# A nanobody on a putative isomerase: which side chains suit the site?

The target is a putative isomerase from Acidobacteriaceae, and the sequence shown may be one domain of it. The binder is a nanobody, numbered straight along its chain rather than by an antibody scheme.

Target sequence: MTNLEALHVYRRYVETWKPISDAQRKSILSEVFDENVEYLVPEYVGGTSAAIEDMERFQKQYPGAHFDIENVSTHHAVALFKWVLILPEGKVTVKGHDCIRFSPAGKIESLLTFGPASPKS

Starting binder sequence: QVKLEESGGGLVQAGRSLRLSCAASEHFSGAFLVGWFRQAPGKERESVAVIDLRDDETSYADSVKGRFTISRDNAKKTLYLQMNSLKPEDTAVYYCAAFYFGGGWTASWGQGTQVTVSS

Computed backbone of the complex, before any changes:
């Protein structure tokens, strides 16, 4: 798995966080998610439907915002992406990481989100 | 959830000033960003001015740079927007919001205060 191959799949996934139609979102996710994908983020555990709920909540709470990709690192069938949240006026805000394992077919079979970083207690 | 309540809106002539206040029910513990947003009829909500709570840096929409100033008083749990040299284009409902760390994309929005700028 090369950085370019992993980045291609992840860029398609990131598009699903934009305010696109339900049909477009589902179409992209069927292309990039394994049918048994494990979606693990701090407040959700599930598959494709859990990811869709998370994306829909994002668009309601952060109107006009999107994510960009700051870095990628790959080895074997695993990639670590550094993402950034960007406001409509272009302000870069919080950053986090997605750890992704790819299936033999090159689809996302697990996606683990860390961050945004919490303040220390 | 923090509860936010805006005040200070009203009808004002172009060229005049208004100061908006946003009272919070509690400190912004866990928030990374606070700010003012606005929505004109038939338009999408847009950011106006924000404070990044990690470094206290402010950011402004190009349309308000030099005219608007965001500030806060932590002791009073209050966010302010000083709006000078108001233009009819500034007419909108103004909202304050706080954005929090973690998954689930938690945000708190105020109810909004109307600002109307007449020519």
């Amino acid at each position: 798995m090369t950085n370019l191959e992993a980045l291609h799949v992840y860029r398609r996934y990131v598009e699903t966080w934009k305010p696109i139609s339900d049909a477009q979102r589902k179409s992209i996710l069927s292309e990039v998610f394994d049918e048994n994908v494990e979606y693990l983020v701090p407040e959700y555990v599930g598959g494709t439907s859990a990811a869709i709920e998370d994306m829909e909540r994002f668009q309601k709470q952060y109107p006009g915002a999107h994510f960009d990709i700051e870095n990628v690192s790959t080895h074997h069938a695993v990639a670590l992406f550094k993402w950034v949240l960007i406001l409509p006026e272009g302000k870069v805000t919080v950053k986090g990481h997605d750890c992704i394992r790819f299936s033999p077919a090159g689809k996302i079979e697990s996606l683990l989100t860390f961050g945004p970083a919490s303040p220390k207690s | 959830q923090v509860k936010l309540e805006e005040s200070g809106g009203g009808l004002v002539q172009a060229g005049r000033s208004l100061r908006l206040s946003c009272a919070a029910s509690e400190h912004f513990s866990g928030a990374f960003l606070v700010g003012w947003f606005r929505q004109a009829p038939g338009k999408e909500r847009e950011s106006v001015a924000v404070i990044d709570l990690r470094d206290d840096e402010t950011s402004y929409a190009d349309s308000v740079k030099g005219r608007f100033t965001i500030s806060r008083d932590n002791a009073k749990k209050t966010l302010y927007l000083q709006m000078n040299s108001l233009k009819p284009e500034d007419t909108a409902v103004y909202y304050c919001a706080a954005f929090y760390f973690g998954g689930g994309w938690t945000a708190s929005w105020g109810q909004g205060t109307q600002v109307t700028v007449s020519s």

The site combines a greasy pocket with a more polar rim. Target residues Trp17, Phe58, Phe67 and Trp83 form the pocket, with Tyr62 beside it. Around them lie Pro42 and Glu43, the loop from Leu87 to Val94, and the loop from Gly115 to Ser121. In the starting model, binder Trp105 fills the pocket, while Phe32 and Phe99 lie against Tyr62.

Structures and outcomes alike come from a structural model: they are likely, but nobody has verified them by experiment. Each round tests one or more replacements on the template, meaning the best design so far.

## The CDR3 tip and CDR2

Problem: Does Gly103Lys, in CDR3, sacrifice predicted binding strength?

Solution: Yes, the model expects a plain loss, and the template stays unchanged. Binder Gly103 has only slight contact with target Pro42, Glu43 and Gly115. Lysine could in principle attract Glu43, but the model cannot place it reliably. A likely reason is that its bulk fits poorly where glycine sat.

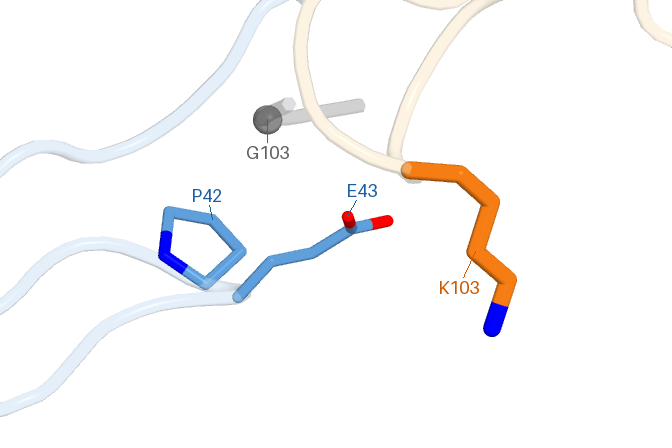
Gly103Lys laid onto the earlier design's pose, with the old residue gray, the new one orange, and target Pro42 and Glu43 blue. Throughout, dashed lines are the polar contacts of just the one model drawn; the text counts only contacts that most of the models share.

Problem: Explain what Arg54Val, in CDR2, does to the predicted binding of the binder.

Solution: It enhances predicted binding plainly, so Val54 joins the template. The Arg54 side chain hydrogen-bonds to the backbone of target Thr93; Val54 gives that up and rests on Ala117. The whole pose shifts: Phe32 gains Leu85 and Pro116, while Trp105 loses its hydrogen bond to Asp54. Probably a small nonpolar side chain suits the surface by Ala117 better than a long charged one.

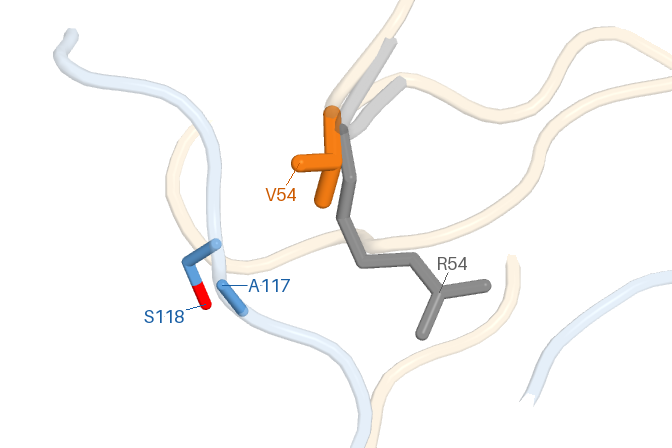
Arg54Val, with the old binder laid onto the new pose, beside target Ala117 and Ser118.

## CDR1 and the surface around Tyr62

Problem: Is Gly30Leu/Phe99Gly, joining CDR1 and CDR3, harmful or helpful?

Solution: Harmful, apparently, with a large predicted loss; the template stands. Binder Gly30 has no steady partner, whereas Phe99 packs against target Tyr62. Neither new residue has a dependable modelled position. Glycine has no side chain with which to cover Tyr62, which may contribute, but the round cannot separate the two replacements.

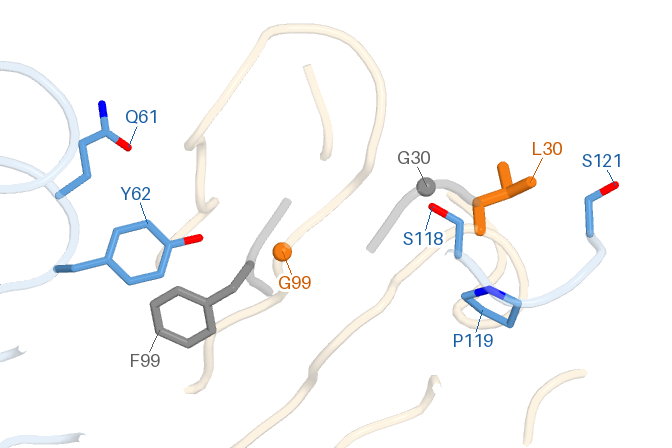
Gly30Leu/Phe99Gly laid onto the earlier design's pose, near target Gln61, Tyr62, Ser118, Pro119 and Ser121.

Problem: Judge the Ser29Asp/Phe99Met variant, again pairing CDR1 with CDR3: does predicted binding to the target drop?

Solution: No, it climbs by a large margin, and both replacements enter the template. Met99 keeps the contact with target Tyr62 and adds Leu87, while Asp29 comes just within reach of Lys120, where Ser29 had no steady contact. Elsewhere, Ser47 gains a hydrogen bond to the backbone of Pro88, and Gly102 gains one between backbones with Glu43. Methionine's long nonpolar side chain plausibly suits both Tyr62 and Leu87, though the gain belongs to the pair.

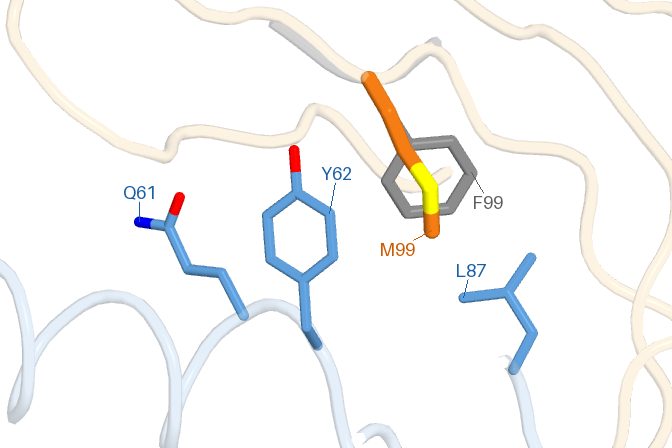
Phe99Met beside target Gln61, Tyr62 and Leu87.

Problem: Does Gly30Ser/Thr106Asn, in CDR1 and CDR3, sacrifice predicted binding strength?

Solution: Yes, heavily by the model's estimate, so neither is carried forward. Binder Gly30 only grazes target Ser118 and Lys120. Thr106 does more, packing on Arg57 and hydrogen-bonding to Tyr62 through its own backbone. The variant has no trustworthy pose, so the contacts cannot say which replacement matters.

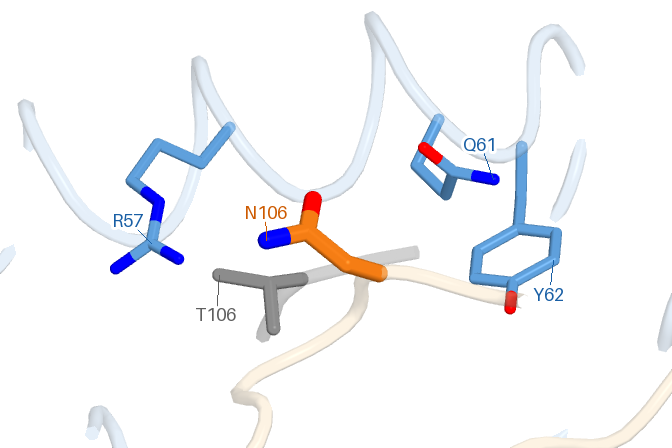
Thr106Asn beside target Arg57, Gln61 and Tyr62.

Problem: Explain what Asp29Leu/Leu33Pro, both in CDR1, does to the predicted binding of the binder.

Solution: It impairs predicted binding severely, and the template is kept. Asp29 lies near target Lys120, and Leu33 packs on Leu87. Neither replacement settles into a reliable position. Leucine removes a negative charge near a lysine, and proline is a smaller, more rigid partner for Leu87; either could plausibly hurt, but their shares are unknown.

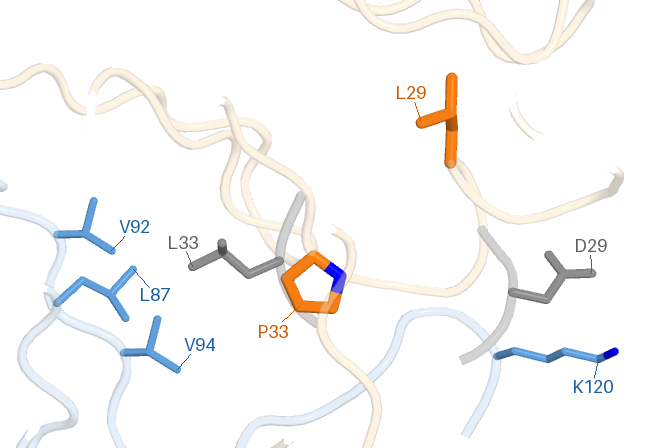
Asp29Leu/Leu33Pro laid onto the earlier design's pose, near target Leu87, Val92, Val94 and Lys120.

## The CDR3 edge beside Pro42 and Glu43

Problem: Is Gly102Lys/Ala107Thr, both in CDR3, harmful or helpful?

Solution: Harmful, apparently, with a large predicted loss and no change to the template. Gly102 shares a backbone-to-backbone hydrogen bond with target Glu43. Ala107 hydrogen-bonds to Gln61 through its backbone and packs on Tyr62. The model loses confidence in both positions. Threonine's extra bulk against Tyr62 is one possible cause, but lysine's effect cannot be separated from it.

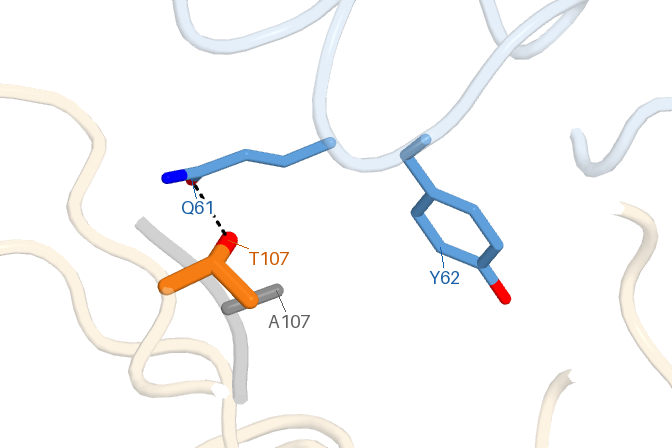
Ala107Thr beside target Gln61 and Tyr62.

Problem: Judge the Gly30Ser/Gly102Arg variant, in CDR1 and CDR3: does predicted binding to the target drop?

Solution: No, it climbs plainly, and the template takes up both replacements. Arg102 keeps the backbone link to target Glu43 and adds packing on Pro42, Glu43 and Ser121. Ser30 still only grazes Ser118. Asp29 gains a backbone-to-backbone hydrogen bond with Lys120, while Gly103 loses backbone hydrogen bonds to Glu43 and Arg57. A long, positively charged side chain plausibly suits the ground beside Glu43, though the gain is shared with Ser30.

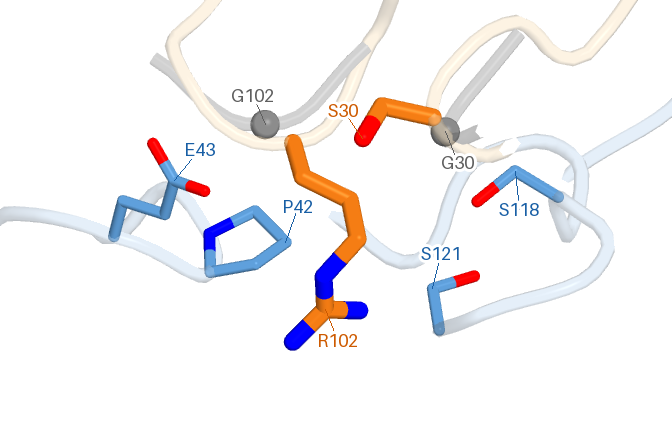
Gly30Ser/Gly102Arg beside target Pro42, Glu43, Ser118 and Ser121.

## Phe101 and its neighbours

Problem: Does Phe32Tyr/Phe101Tyr, in CDR1 and CDR3, sacrifice predicted binding strength?

Solution: Yes, a great deal of it, and the template keeps both phenylalanines. Tyr32 loses target Tyr62 and Leu85, though it picks up Ala117, Ser118 and Pro119. Tyr101 keeps Pro42, Gly115 and Pro116 but loses Thr113 and Phe114. Asp29 also loses its contacts with Lys120. The added hydroxyl groups may sit poorly in these largely nonpolar surroundings, with the two sites' effects left unseparated.

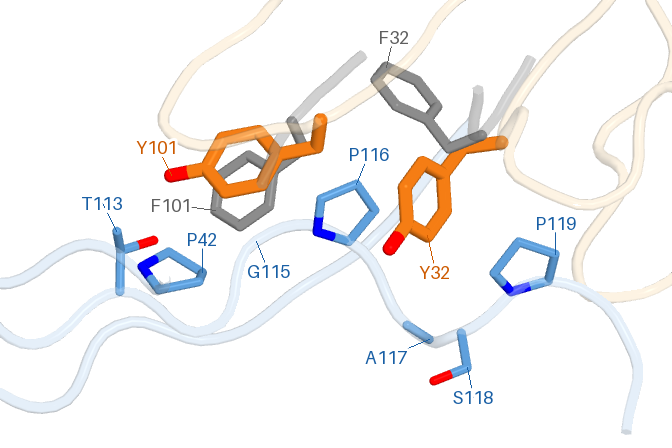
Phe32Tyr/Phe101Tyr near target Pro42, Thr113, Gly115, Pro116, Ala117, Ser118 and Pro119.

Problem: Explain what Phe101Leu/Thr106Asn, both in CDR3, does to the predicted binding of the binder.

Solution: It impairs predicted binding severely; the template does not change. Leu101 holds target Pro42 and Gly115 but loses Thr113, Phe114 and Pro116. Asn106 keeps its backbone hydrogen bond to Tyr62 and even adds a side-chain one to Arg57. Leucine's smaller, non-aromatic side chain probably covers less of the surface, but asparagine may share the blame.

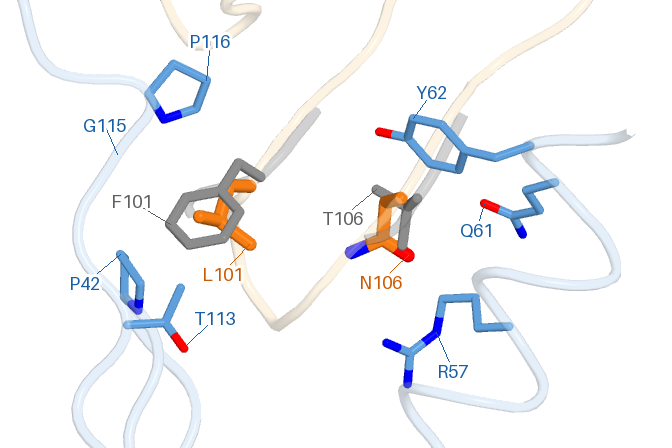
Phe101Leu/Thr106Asn near target Pro42, Arg57, Gln61, Tyr62, Thr113, Gly115 and Pro116.

Problem: Is Arg102Tyr/Gly103Leu, at the CDR3 tip, harmful or helpful?

Solution: Harmful, apparently, and the predicted loss is large, so Arg102 and Gly103 remain. Tyr102 packs on target Glu43 but gives up Pro42, Ser121 and the backbone link to Glu43. Leu103 gains packing on Glu43 and a backbone hydrogen bond to Arg57. Removing arginine's positive charge beside Glu43 may contribute, although leucine's added bulk is tested in the same round.

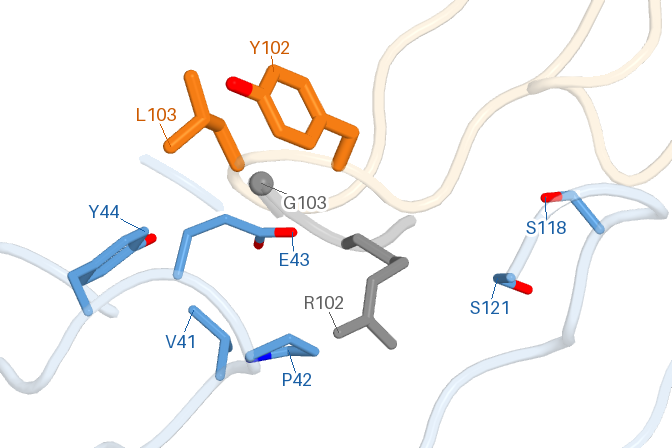
Arg102Tyr/Gly103Leu near target Val41, Pro42, Glu43, Tyr44, Ser118 and Ser121.

## Asp29 and Leu53 near Pro119 and Lys120

Problem: Judge the Asp29Ser variant, in CDR1: does predicted binding to the target drop?

Solution: Yes, it drops plainly, and Asp29 stays in the template. Asp29 forms a salt bridge with target Lys120, alongside packing and a backbone-to-backbone hydrogen bond. Ser29 retains the last two but not the salt bridge. As this is the only replacement, the lost charge pairing is a likely reason, though Val54 also loses contact with Ser118.

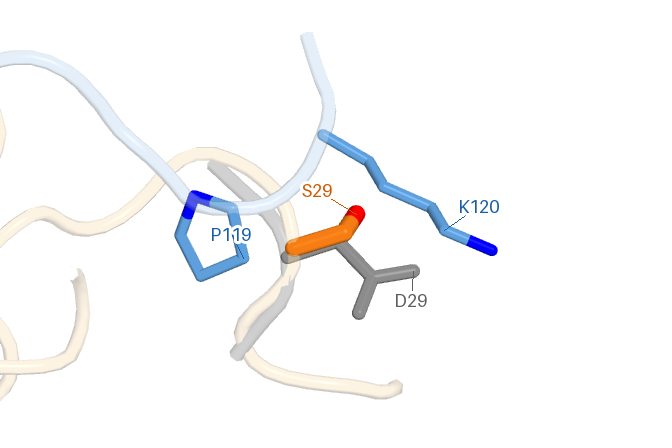
Asp29Ser beside target Pro119 and Lys120.

Problem: Does Leu53Trp/Ala107Thr, in CDR2 and CDR3, sacrifice predicted binding strength?

Solution: Yes, by a large margin, and the template is unaltered. Leu53 packs on target Pro119, while Ala107 packs on Tyr62 and hydrogen-bonds to Gln61 through its backbone. Neither new side chain can be placed with confidence. Both are bulkier than what they replace, which may be the difficulty, but the round cannot say where.

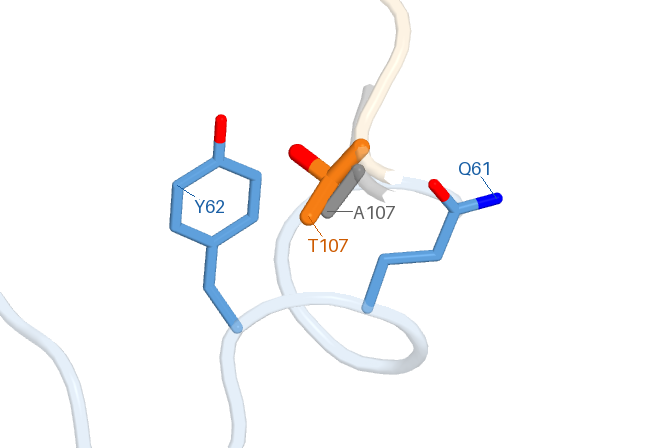
Ala107Thr laid onto the earlier design's pose, beside target Gln61 and Tyr62.

Problem: Explain what Leu53Asn, in CDR2, does to the predicted binding of the binder.

Solution: It impairs predicted binding severely, so Leu53 is retained. Asn53 still packs on target Pro119, and Arg102 even gains a salt bridge with Glu43. Against that, Asp29 loses its contacts with Lys120, and Phe101 loses Phe114. A polar side chain is probably a weaker partner for Pro119, but the contacts do not fully account for so large a fall.

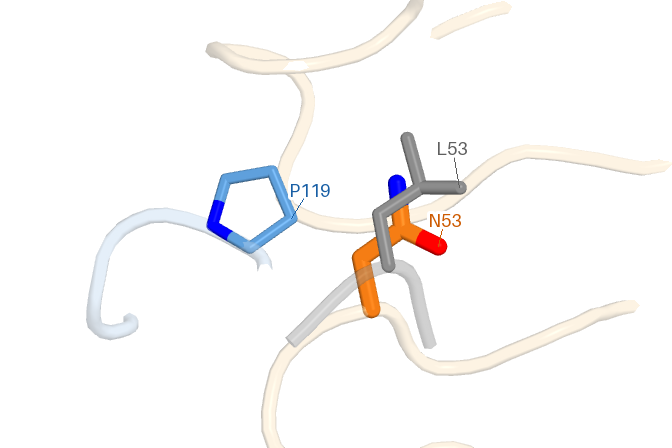
Leu53Asn beside target Pro119.

## The Trp105 pocket and the CDR1 rim

Problem: Is Phe101Tyr/Trp105Asn, both in CDR3, harmful or helpful?

Solution: Harmful, apparently, with a large predicted loss; the template keeps both aromatics. Trp105 packs on target Trp17, Phe58, Tyr62, Phe67, Trp83 and Leu85, and its backbone hydrogen-bonds to Asp54. The variant has no dependable pose. Small, polar asparagine is unlikely to fill such a greasy pocket, though Phe101Tyr may add to the damage.

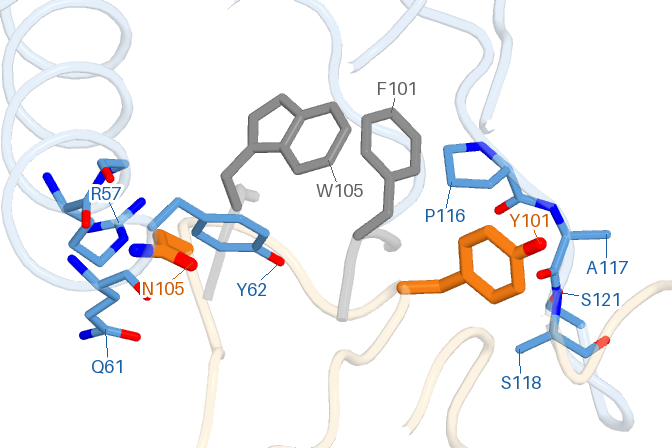
Phe101Tyr/Trp105Asn laid onto the earlier design's pose, near target Arg57, Phe58, Gln61, Tyr62, Pro116, Ala117, Ser118 and Ser121.

Problem: Judge the Ser30Gly variant, in CDR1: does predicted binding to the target drop?

Solution: Yes, it drops plainly, and Ser30 remains. The residue itself only grazes target Ser118 either way, so its own contacts do not explain the result. The differences lie elsewhere: Asp29 loses its backbone hydrogen bond with Lys120, Val54 loses Ser118 and Arg102 loses Ser121, while Arg102 gains a salt bridge with Glu43.

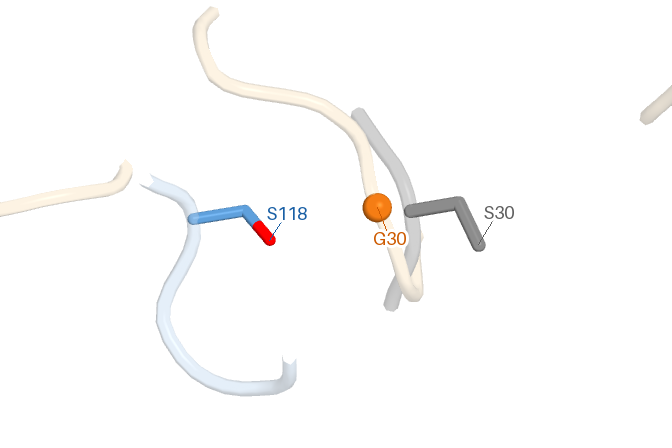
Ser30Gly beside target Ser118.

Problem: Does Ala31Leu/Leu33Glu, both in CDR1, sacrifice predicted binding strength?

Solution: Yes, heavily, and the template is untouched. Ala31 only skims target Ser118 and Pro119, whereas Leu33 packs on Leu87. Neither replacement finds a reliable position. Putting a charged glutamate where a nonpolar side chain met Leu87 is a plausible cause, but Ala31Leu cannot be cleared.

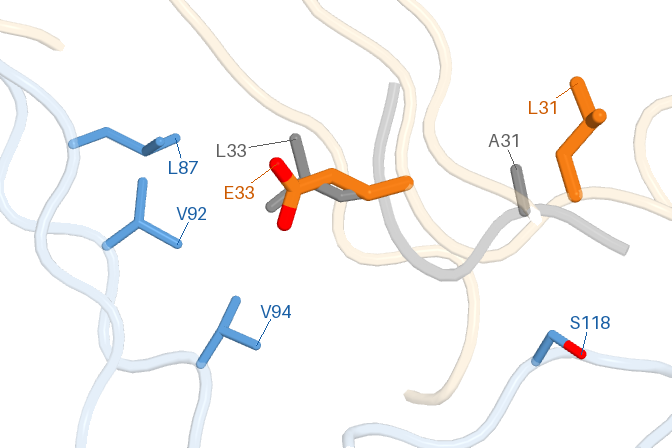
Ala31Leu/Leu33Glu laid onto the earlier design's pose, near target Leu87, Val92, Val94 and Ser118.

Problem: Explain what Asp29Phe/Arg102Ser, in CDR1 and CDR3, does to the predicted binding of the binder.

Solution: It impairs predicted binding plainly, and neither replacement is adopted. Phe29 keeps the backbone link to target Lys120 and adds one to Ser118, but loses the salt bridge. Ser102 holds Glu43 by packing and hydrogen bonds, yet gives up Pro42 and Ser121. The loss of charge at both positions may matter, with the shares unresolved.

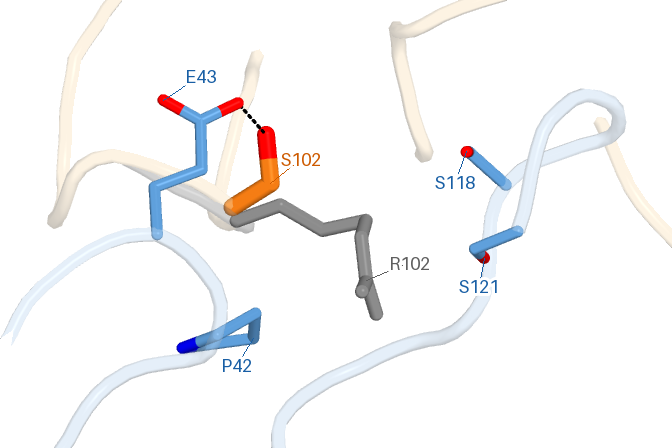
Arg102Ser beside target Pro42, Glu43, Ser118 and Ser121.

## The resulting interface

The best design overall is the template after these rounds: the starting binder with Ser29Asp, Gly30Ser, Arg54Val, Phe99Met and Gly102Arg. Its predicted binding is far better than the start's, and its modelled interface is confident.

Final binder sequence: QVKLEESGGGLVQAGRSLRLSCAASEHFDSAFLVGWFRQAPGKERESVAVIDLVDDETSYADSVKGRFTISRDNAKKTLYLQMNSLKPEDTAVYYCAAMYFRGGWTASWGQGTQVTVSS

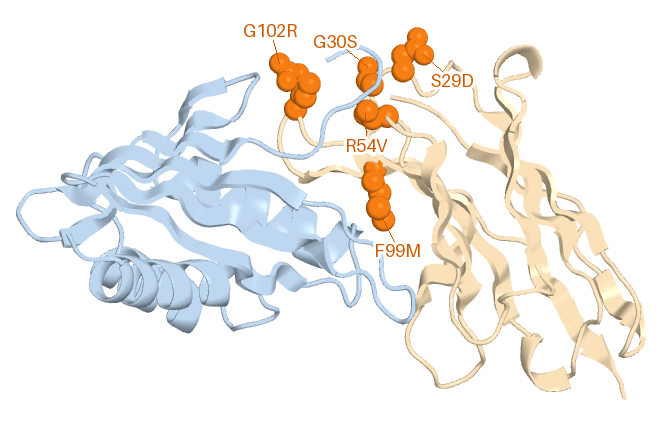
The whole final complex, with the target pale blue, the binder pale orange, and side chains that differ from the start shown as orange spheres.

## What this target wants from a binder

The predictions favor a large aromatic side chain at binder position 105 for the pocket around target Trp17, Phe58, Phe67 and Trp83, and phenylalanine at 101 for the patch from Pro42 to Pro116. Phenylalanine at 32 and leucine at 33 suit Tyr62, Leu85 and Leu87. The evidence at these four positions comes only from paired replacements, so it is suggestive.

Single replacements speak more clearly. They favor aspartate at 29, facing Lys120; serine over glycine at 30, for reasons the contacts leave open; leucine over asparagine at 53, against Pro119; and valine over arginine at 54, near Ala117. Lysine at 103 is disfavored, so glycine there looks safest.

Methionine at 99 and arginine at 102 each arrive in a favorable pair, matching Tyr62 with Leu87 and Pro42 with Glu43. Threonine at 107 and asparagine at 106 appear only in unfavorable pairs, and are best approached with caution. Overall, the predictions favor keeping the centre nonpolar, placing charge at the rim where an opposite charge waits, and avoiding added bulk where the binder already lies close.